Fitting a nanobody to a bacterial DUF433 domain-containing protein

A surface that mixes aromatic rings with acidic and amide groups makes two demands on a binder. The rings offer area to bury, but polar groups covered along with them give up water and need new hydrogen-bond partners. The helices and loops at this site on a bacterial DUF433 domain-containing protein posed that problem for a 121-residue nanobody.

Target sequence: MNYLATGYKHIQLDENHVPIIEGSTMKVVELITSHITYGWSPEELHFQYPHVALGKIYSALAYYWDHQTALDSDMKQRLEKVKTLQHQAPQSRITQKLKERGVIS

Starting nanobody: QVQLQESGGGVVGPGGSLRLACAFSGRIDEIPRLAWFRQTPGEERDFVAAIMPLLDSPSYGDFVEGRFTITRDNAKNTVNLQMNFLKPEDTADYYCAANVGKKGSRPERYWGQGTQVTVSS

The predicted pose of the binder on its target:
């Protein structure tokens, strides 16, 4: 029960200071990864994540752009950890899009 | 195209455990999200858990209350749902879903056929 406010409606920080969407354990970085990879609109993101209200999706997107450096760093760390475990990332569409955006190397 | 096959459903007593598996046909890095939903007769499908394999990032519905764990197994190309401390209200059809997208296309979601979980004394 140690969620911290962020000043954005619907967005909290968990115990590890990871931005999450209220009412679920979905992380902002999960939504953003989908957005970056496929260019999905908020309505299309809602289709993919129907348990997340559209207003929460818009707040998560706004939060991301205002905190881009921190969230891009978090995304990079997660991708590097998975890359170490899987060895599949260099050829994926998701990985290529994130490289093009400069989130990963 | 993504094909999904659930397995591991069955009957268990209250407090018991079950492990569901969702086998999928696509490459793990082409599936932005795999999820479990459940449905009881006459109700809409409820979100149970999801994982974004690329980030190894799980999320859960509120009713899970730490009892379920979603994981991926890249060697078997499956996503698993470990369900512990099962309650009668967890009785439902459990469905695996894969969210996919193509450049220039609307996002798509594919569903498996479901696996029944029954929790009874």
């Amino acid at each position: 029960m140690n969620y911290l406010a962020t000043g954005y409606k619907h967005i909290q920080l968990d115990e590890n200071h990871v931005p999450i969407i209220e009412g679920s354990t979905m992380k902002v970085v999960e939504l953003i990864t989908s957005h970056i990879t496929y260019g999905w609109s908020p309505e299309e993101l809602h289709f993919q994540y129907p348990h997340v209200a559209l207003g929460k999706i818009y707040s998560a997107l706004a939060y991301y752009w205002d905190h881009q450096t921190a969230l891009d760093s978090d995304m990079k760390q997660r991708l590097e950890k998975v890359k170490t475990l899987q060895h599949q990332a260099p050829q994926s569409r998701i990985t290529q899009k994130l490289k093009e955006r400069g989130v990963i190397s | 195209q993504v094909q999904l096959q659930e397995s591991g459903g069955g009957v268990v007593g209250p407090g018991g455990s079950l492990r569901l598996a969702c086998a999928f046909s696509g490459r793990i890095d082409e599936i932005p999200r795999l999820a479990w939903f459940r449905q009881t007769p006459g109700e809409e499908r409820d979100f149970v858990a999801a994982i974004m394999p690329l980030l190894d990032s799980p999320s859960y519905g509120d009713f899970v209350e730490g009892r379920f764990t979603i994981t991926r197994d890249n060697a078997k190309n499956t996503v698993n749902l470990q369900m512990n401390f099962l309650k009668p209200e967890d009785t439902a059809d459990y469905y695996c879903a894969a969210n996919v997208g193509k450049k220039g296309s609307r996002p798509e979601r594919y569903w498996g056929q479901g696996t029944q979980v029954t929790v009874s004394s």

Every structure and effect on binding described here came from computation, and should be read as a plausible estimate rather than a measurement. Residues are numbered sequentially along each chain, not by an antibody scheme, and CDR1 to CDR3 are the nanobody's binding loops. A script chose the mutations and applied each set to the best design so far. At first this was the starting nanobody, which could not be placed reliably on the target.

1. S57N+S59N+P107Y was flagged in the prediction for a possible loss of affinity. Two CDR2 serines became longer amides, and a rigid CDR3 proline became a large aromatic residue. Neither parent nor variant had a dependable pose, so no contact could explain the result.

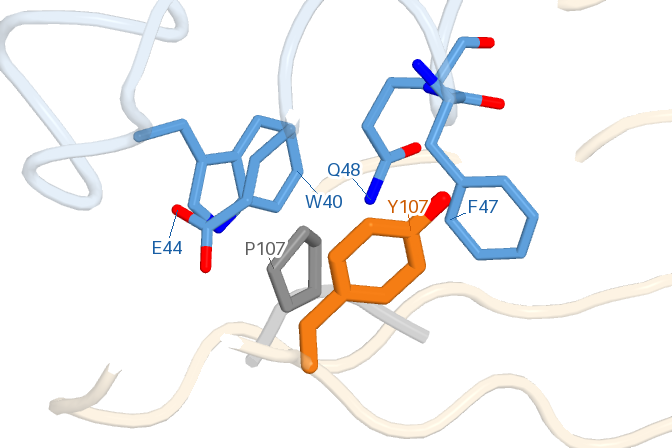
Close-up of P107Y, with the old side chain in gray, the new one in orange and target residues W40, E44, F47 and Q48 in blue. Only one of the repeated predictions is pictured each time, with dashes for its possible hydrogen bonds; some don't hold up in repeat predictions, and the text doesn't count them.

2. The predicted effect of L54N+G101E on binding was detrimental. The variant exchanged a hydrophobic CDR2 side chain for a polar one and put a charge on a flexible CDR3 position. Its placement stayed uncertain, and it was dropped.

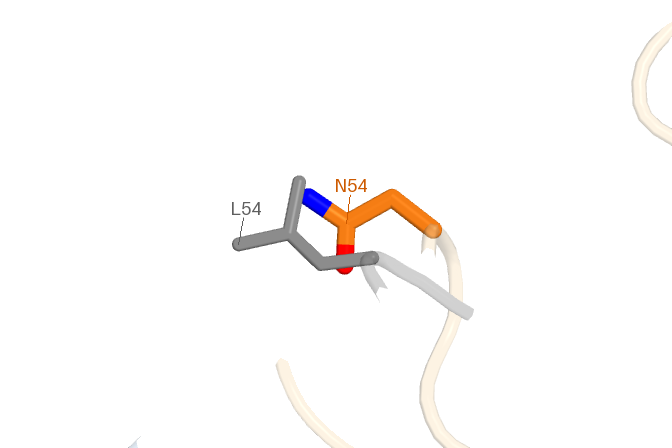
Close-up of L54N, with the old binder laid onto the new pose and no target residue near enough to draw.

3. In modelled binding, the G101D+K103Y variant was impaired. Both mutations made CDR3 less positive, one by adding a carboxylate and the other by removing an amine. No credible complex emerged to show whether charge was the cause.

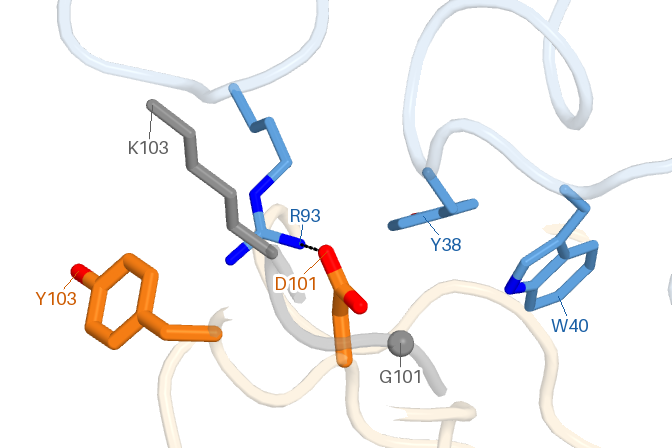
Close-up of G101D+K103Y with target residues Y38, W40 and R93.

4. The I28L+L55G+S57V variant's computed affinity seemed lower than that of the starting design. CDR1 received an isomeric side chain, while CDR2 lost a leucine and traded a hydroxyl for a branched hydrocarbon. The binding mode remained unresolved.

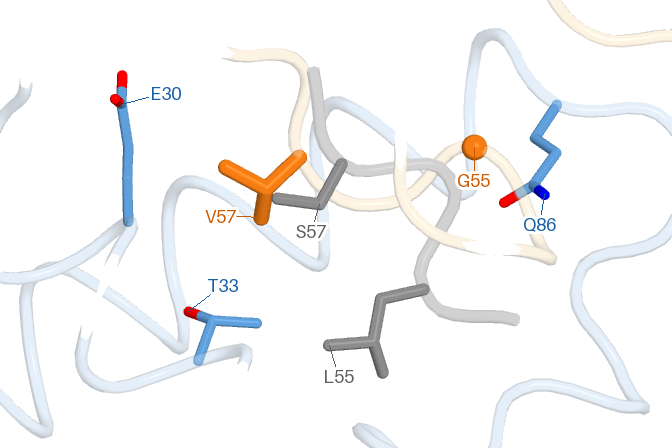
Close-up of L55G+S57V with target residues E30, T33 and Q86, the old binder laid onto the new pose.

5. Versus the starting design, K102L+P107H was predicted to bind worse. A CDR3 lysine became hydrophobic, and the proline in that loop again gave way to an aromatic residue. Without a trustworthy pose, the cause stayed unknown.

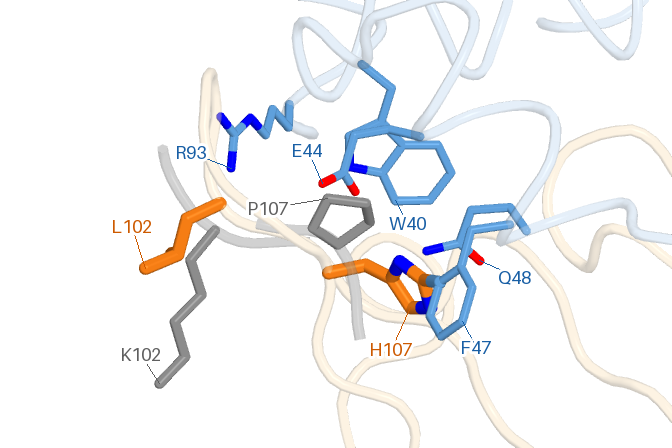
Close-up of K102L+P107H with target residues W40, E44, F47, Q48 and R93.

6. R27T+L55Q drew a prediction of possible affinity loss. It removed a positive charge from CDR1 and made a CDR2 leucine polar. This variant found no definite placement either, and the starting nanobody remained the best design so far.

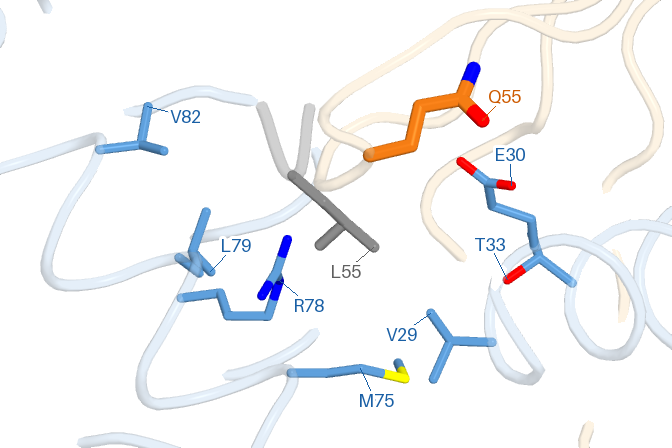
Close-up of L55Q with target residues including E30, T33, R78 and L79.

7. The computed effect of S57K+S59T on binding was unfavorable. One CDR2 serine became a long cation, and the other gained a methyl group. There were still no reliable contacts to interpret, and neither mutation was kept.

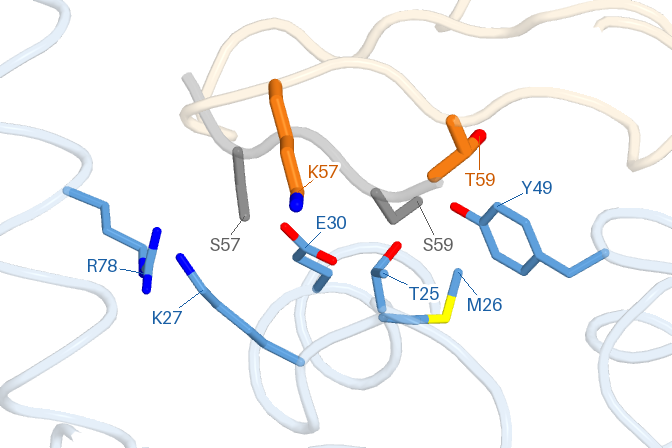
Close-up of S57K+S59T with target residues including M26, K27, E30 and Y49.

8. In predicted binding, the P32T+P53N variant was greatly improved, and it became the best design so far. A well-defined complex appeared, in which T32 of CDR1 rested against target Y38 and N53 of CDR2 grazed target V82 and Q86. Proline restricts the backbone and has no amide hydrogen to donate, so replacing it may have let the loops adopt shapes that suited the site. The contributions of the two mutations could not be separated.

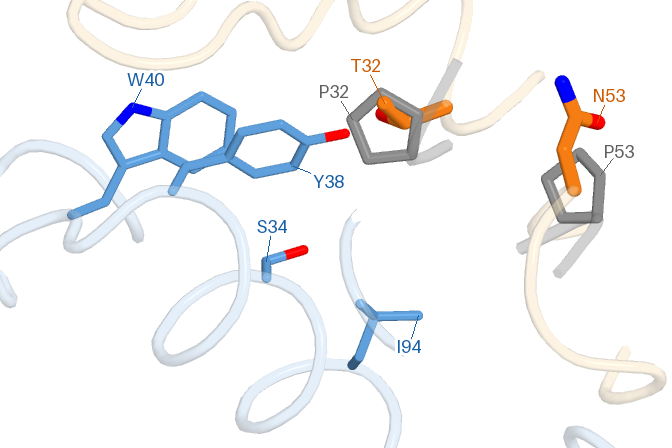
Close-up of P32T+P53N with target residues S34, Y38, W40 and I94.

9. The S57T+P107L variant's modelled affinity appeared far lower than that of the best design so far. Binder S57 had hydrogen-bonded to target K27, and P107 had nestled among target W40, E44, F47 and Q48. After the change, the nanobody could no longer be placed reliably. A proline ring stacks well on aromatic faces while stiffening its own loop, and leucine may have filled neither role, although that mutation was not tested alone.

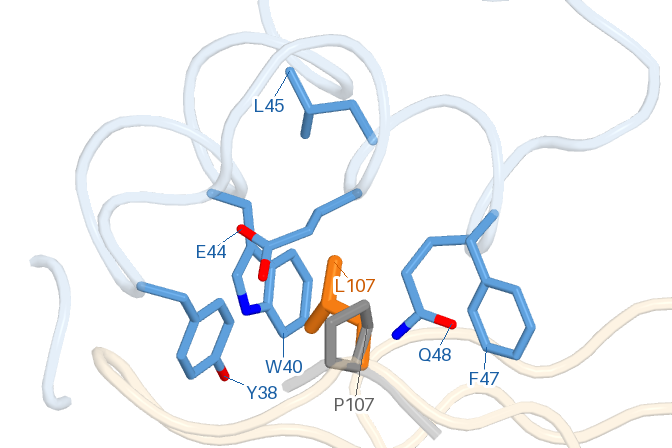
Close-up of P107L with target residues including W40, E44, F47 and Q48, the variant laid onto the earlier design's pose.

10. Against the best design so far, I28T+D29S+M52Y was expected to bind far worse. I28 and D29 in CDR1 had made no persistent contact, whereas M52 in CDR2 had lain against target E30 and T33. The defined pose was lost. A rigid ring may have fitted poorly where methionine could bend, or the CDR1 mutations may have disturbed their loop.

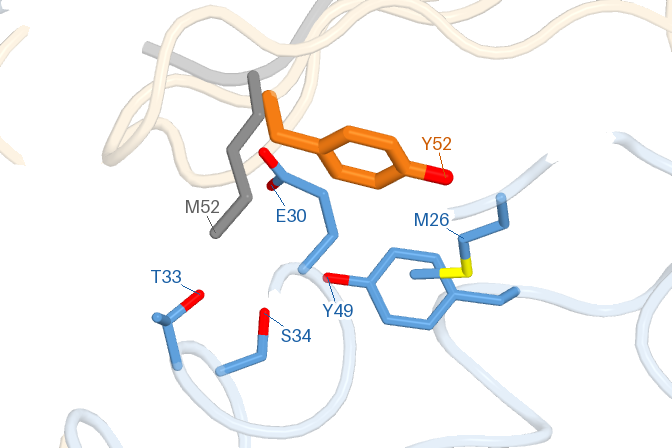
Close-up of M52Y with target residues M26, E30, T33, S34 and Y49.

11. S57I+S59T+S105N was flagged for a large predicted loss of affinity. In the parent, S57 had bonded to target K27, S59 had leaned on target M26, and S105 in CDR3 had brushed target W40. The variant had no dependable pose. An isoleucine side chain cannot replace serine's hydrogen bond, which is one possible cause, but all three mutations also added bulk.

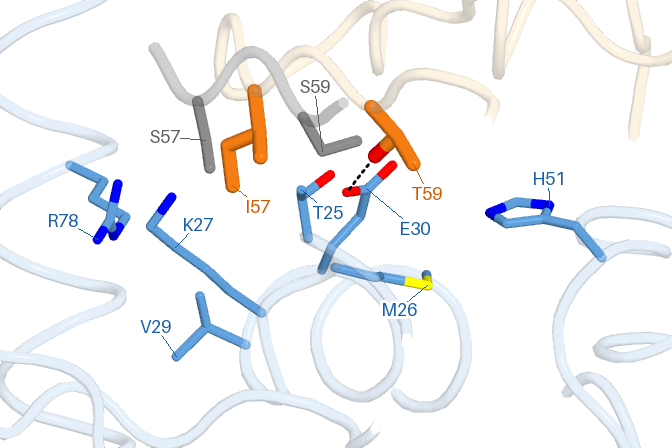
Close-up of S57I+S59T with target residues including M26, K27, E30 and H51.

12. The modelled effect of M52Y+S57T+P58T on binding was favorable, and all three CDR2 mutations were carried forward. The pose shifted. Binder position 52 left target E30 and T33 to set its new ring against target Y49. Position 57 gave up target K27 and instead packed against and hydrogen-bonded to target E30, a pairing suited to threonine's methyl and hydroxyl. Position 58 lost its faint contact with target T25 and K27. Elsewhere, binder T32 gained packing on target W40 and hydrogen bonds to target Q48, while binder R33, F47 and L55 parted from target Y49, S24 and V29, respectively. M52Y and S57T had each appeared in a much poorer variant, so their value apparently depended on their companions, perhaps including a loop freed from P58.

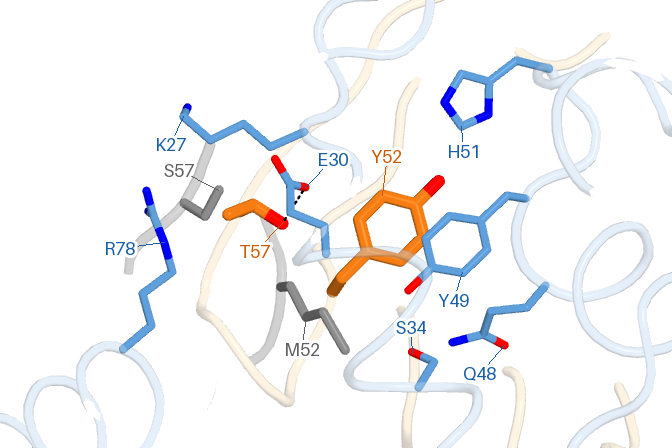
Close-up of M52Y+S57T with target residues including K27, E30, Q48 and Y49.

13. In computed binding, the S59N+N99M variant was impaired. Binder position 59 abandoned its hydrogen bond and packing with target H51 for contact with target M26 and a bond to target E30. In CDR3, M99 could only lean on target Q48, to which asparagine had hydrogen-bonded. Binder T32 also lost its hold on target W40 and Q48. New contacts from binder R33 and Y52 did not compensate, plausibly because the glutamine's amide had been deprived of partners.

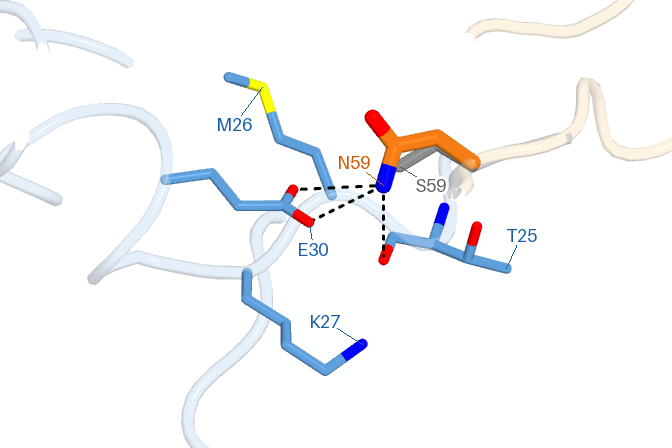
Close-up of S59N with target residues T25, M26, K27 and E30, the old binder laid onto the new pose.

14. The Y52G+R109T variant's predicted affinity seemed far below that of the best design so far. Glycine deleted the ring that had met target Y49. Threonine shortened the CDR3 side chain that had lain along target F47 and hydrogen-bonded to its backbone. No reliable pose survived, suggesting that at least one of these long side chains helped hold the complex together.

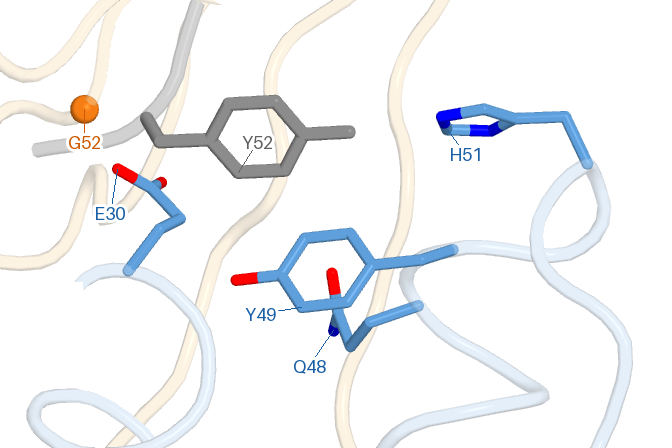
Close-up of Y52G with target residues E30, Q48, Y49 and H51.

15. Versus the best design so far, R33Y+K103Y was modelled as binding worse. Position 33 in CDR1 traded a hydrogen bond to the backbone of target Q48 for packing on target Y49. Binder Y103 settled against target Y38 and R93, whereas lysine had only skimmed target T37 and Y38. The pose shifted, bringing new contacts for binder F47 and Y52. However, binder T32 lost target W40 and its own backbone bond to target Q48, and binder L54 left target S34. The added aromatic contact seemed to come at the expense of a better arrangement.

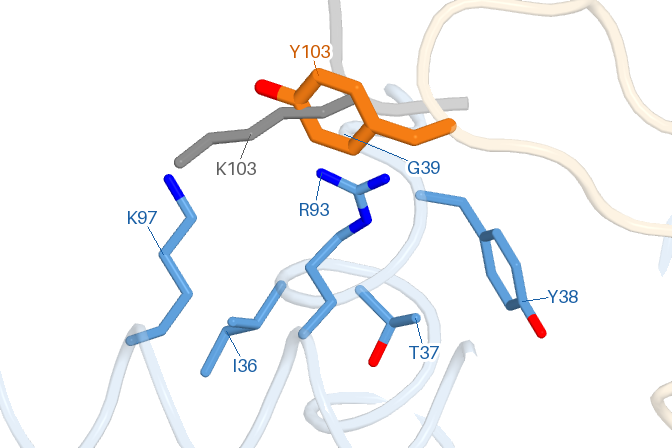
Close-up of K103Y with target residues including T37, Y38, R93 and K97.

16. T32Y+K103Y+R109F drew a prediction of a large affinity loss. Binder Y32 spread over target Y38, W40, Q48 and Y49 and still bonded to Q48 through its side chain, but no longer through its backbone. Y103 met target Y38, R93 and K97, while F109 lay on target P50 without arginine's bond to the target F47 backbone. As the pose moved, packing grew elsewhere, but hydrogen bonds from binder R33 and G104 to the target backbone disappeared. The larger rings may have pushed polar partners out of register.

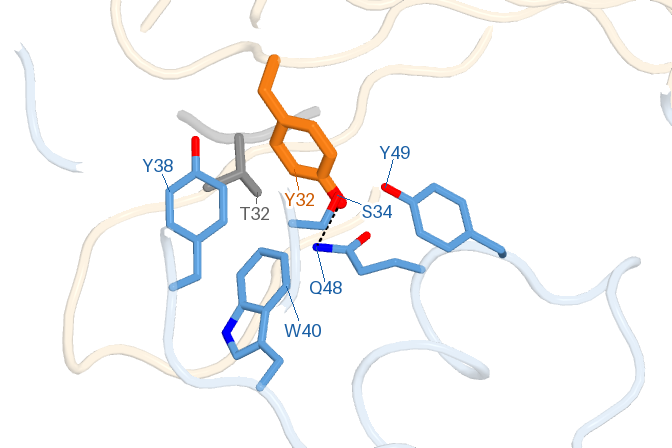
Close-up of T32Y with target residues S34, Y38, W40, Q48 and Y49.

17. The expected effect of R33V+S59N on binding was detrimental. Binder V33 touched target Q48 without hydrogen-bonding to it. N59 kept a bond to target H51, though not the packing, and added bonds and packing at target T25 and M26. Once again, binder T32 lost target W40 and its backbone bond to target Q48, and binder L54 lost target S34. These distant losses may have outweighed the richer local network.

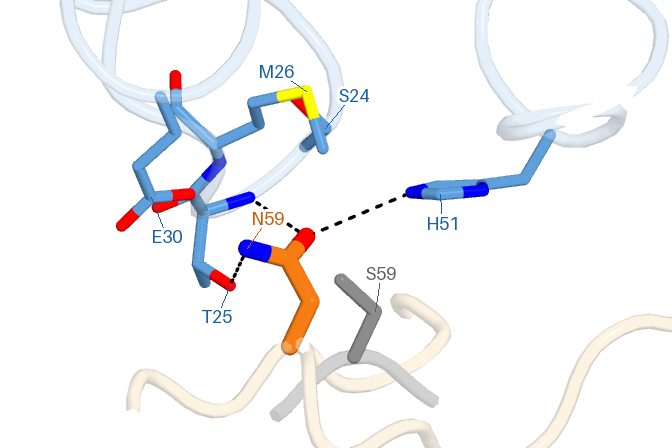
Close-up of S59N with target residues S24, T25, M26, E30 and H51.

18. In predicted binding, the R33S+D56G variant was improved, and both mutations were kept. Binder S33 only grazed target Q48, giving up arginine's bond to its backbone, and position 56 in CDR2 made no lasting contact before or after. The contacts did not explain the gain. A small residue beside binder T32 might have eased crowding, or glycine might have relaxed CDR2.

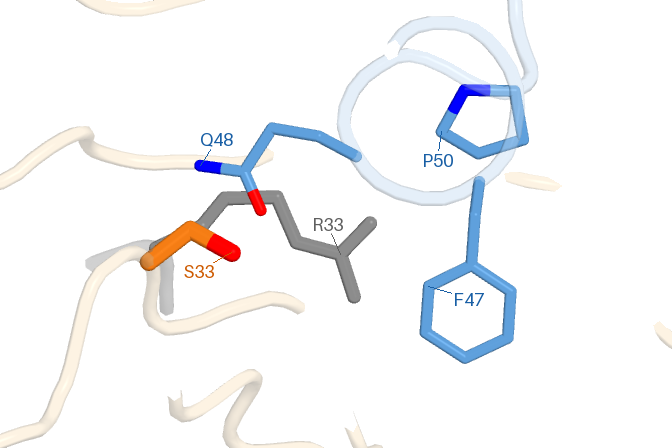
Close-up of R33S with target residues F47, Q48 and P50.

19. The S33R+K102R variant's computed affinity appeared lower than that of the best design so far, and it was dropped. The restored binder R33 packed against target Q48 and regained the bond to its backbone. In CDR3, R102 brushed target Y38 just as lysine had, and K103 gained packing on that ring. These additions did not account for the decline. The result was consistent with a preference for serine at position 33, but K102R prevented a clean test.

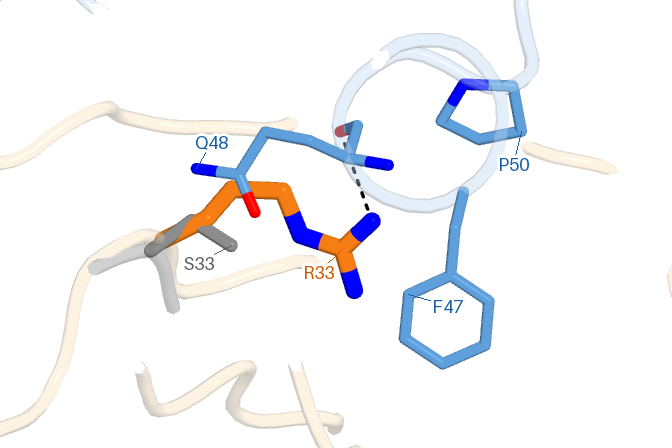
Close-up of S33R with target residues F47, Q48 and P50.

The best design overall was variant 18, which carried P32T+R33S+M52Y+P53N+D56G+S57T+P58T. It was predicted to bind far better than the starting nanobody, through a confidently modelled interface.

Final nanobody: QVQLQESGGGVVGPGGSLRLACAFSGRIDEITSLAWFRQTPGEERDFVAAIYNLLGTTSYGDFVEGRFTITRDNAKNTVNLQMNFLKPEDTADYYCAANVGKKGSRPERYWGQGTQVTVSS

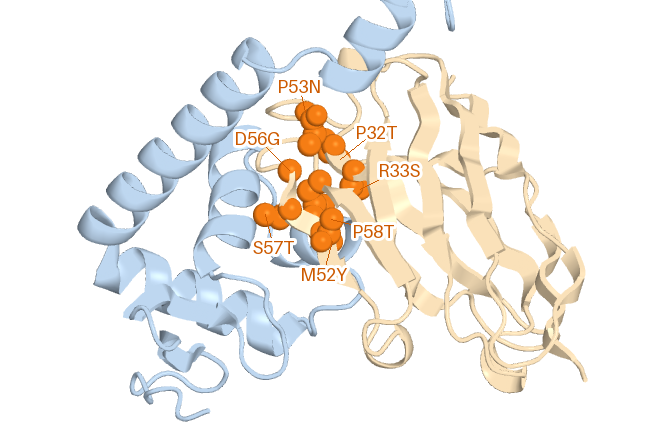
The whole final complex, with the target in pale blue, the binder in pale orange and the side chains that differ from the start as orange spheres.

The predictions favored a binder that gave target Q48 compact polar partners. Binder T32 hydrogen-bonded to it through backbone and side chain while fitting against target Y38 and W40, and binder N99 supplied an amide. Small hydroxyl residues also suited CDR2, where T57 bonded to target E30 and S59 to target H51.

Around these bonds, the predictions favored well-placed rings and hydrocarbon side chains. Binder Y52 met target Y49, and P107 sat against target W40, E44 and F47. Binder L54 covered target T33, T37 and Y38, while L55 covered target E30, T33, R78 and L79. The long binder R109 both packed on target F47 and reached its backbone. Even the nanobody framework took part, with its F37 on target P50 and its F47 on target H51.

The preferred designs had shed the prolines at binder positions 32, 53 and 58 but kept the one at 107, and the best had small residues at 33 and 56. The predictions disfavored variants that put a bulky ring at 32 or 103, removed the side-chain hydrogen bonding at 99, or cut back 52 and 109 together. They also disfavored every variant that broke the backbone bond from position 32 to target Q48, whatever packing it gained. Because mutations always came in groups, these preferences are inferences about combinations rather than rules for single residues.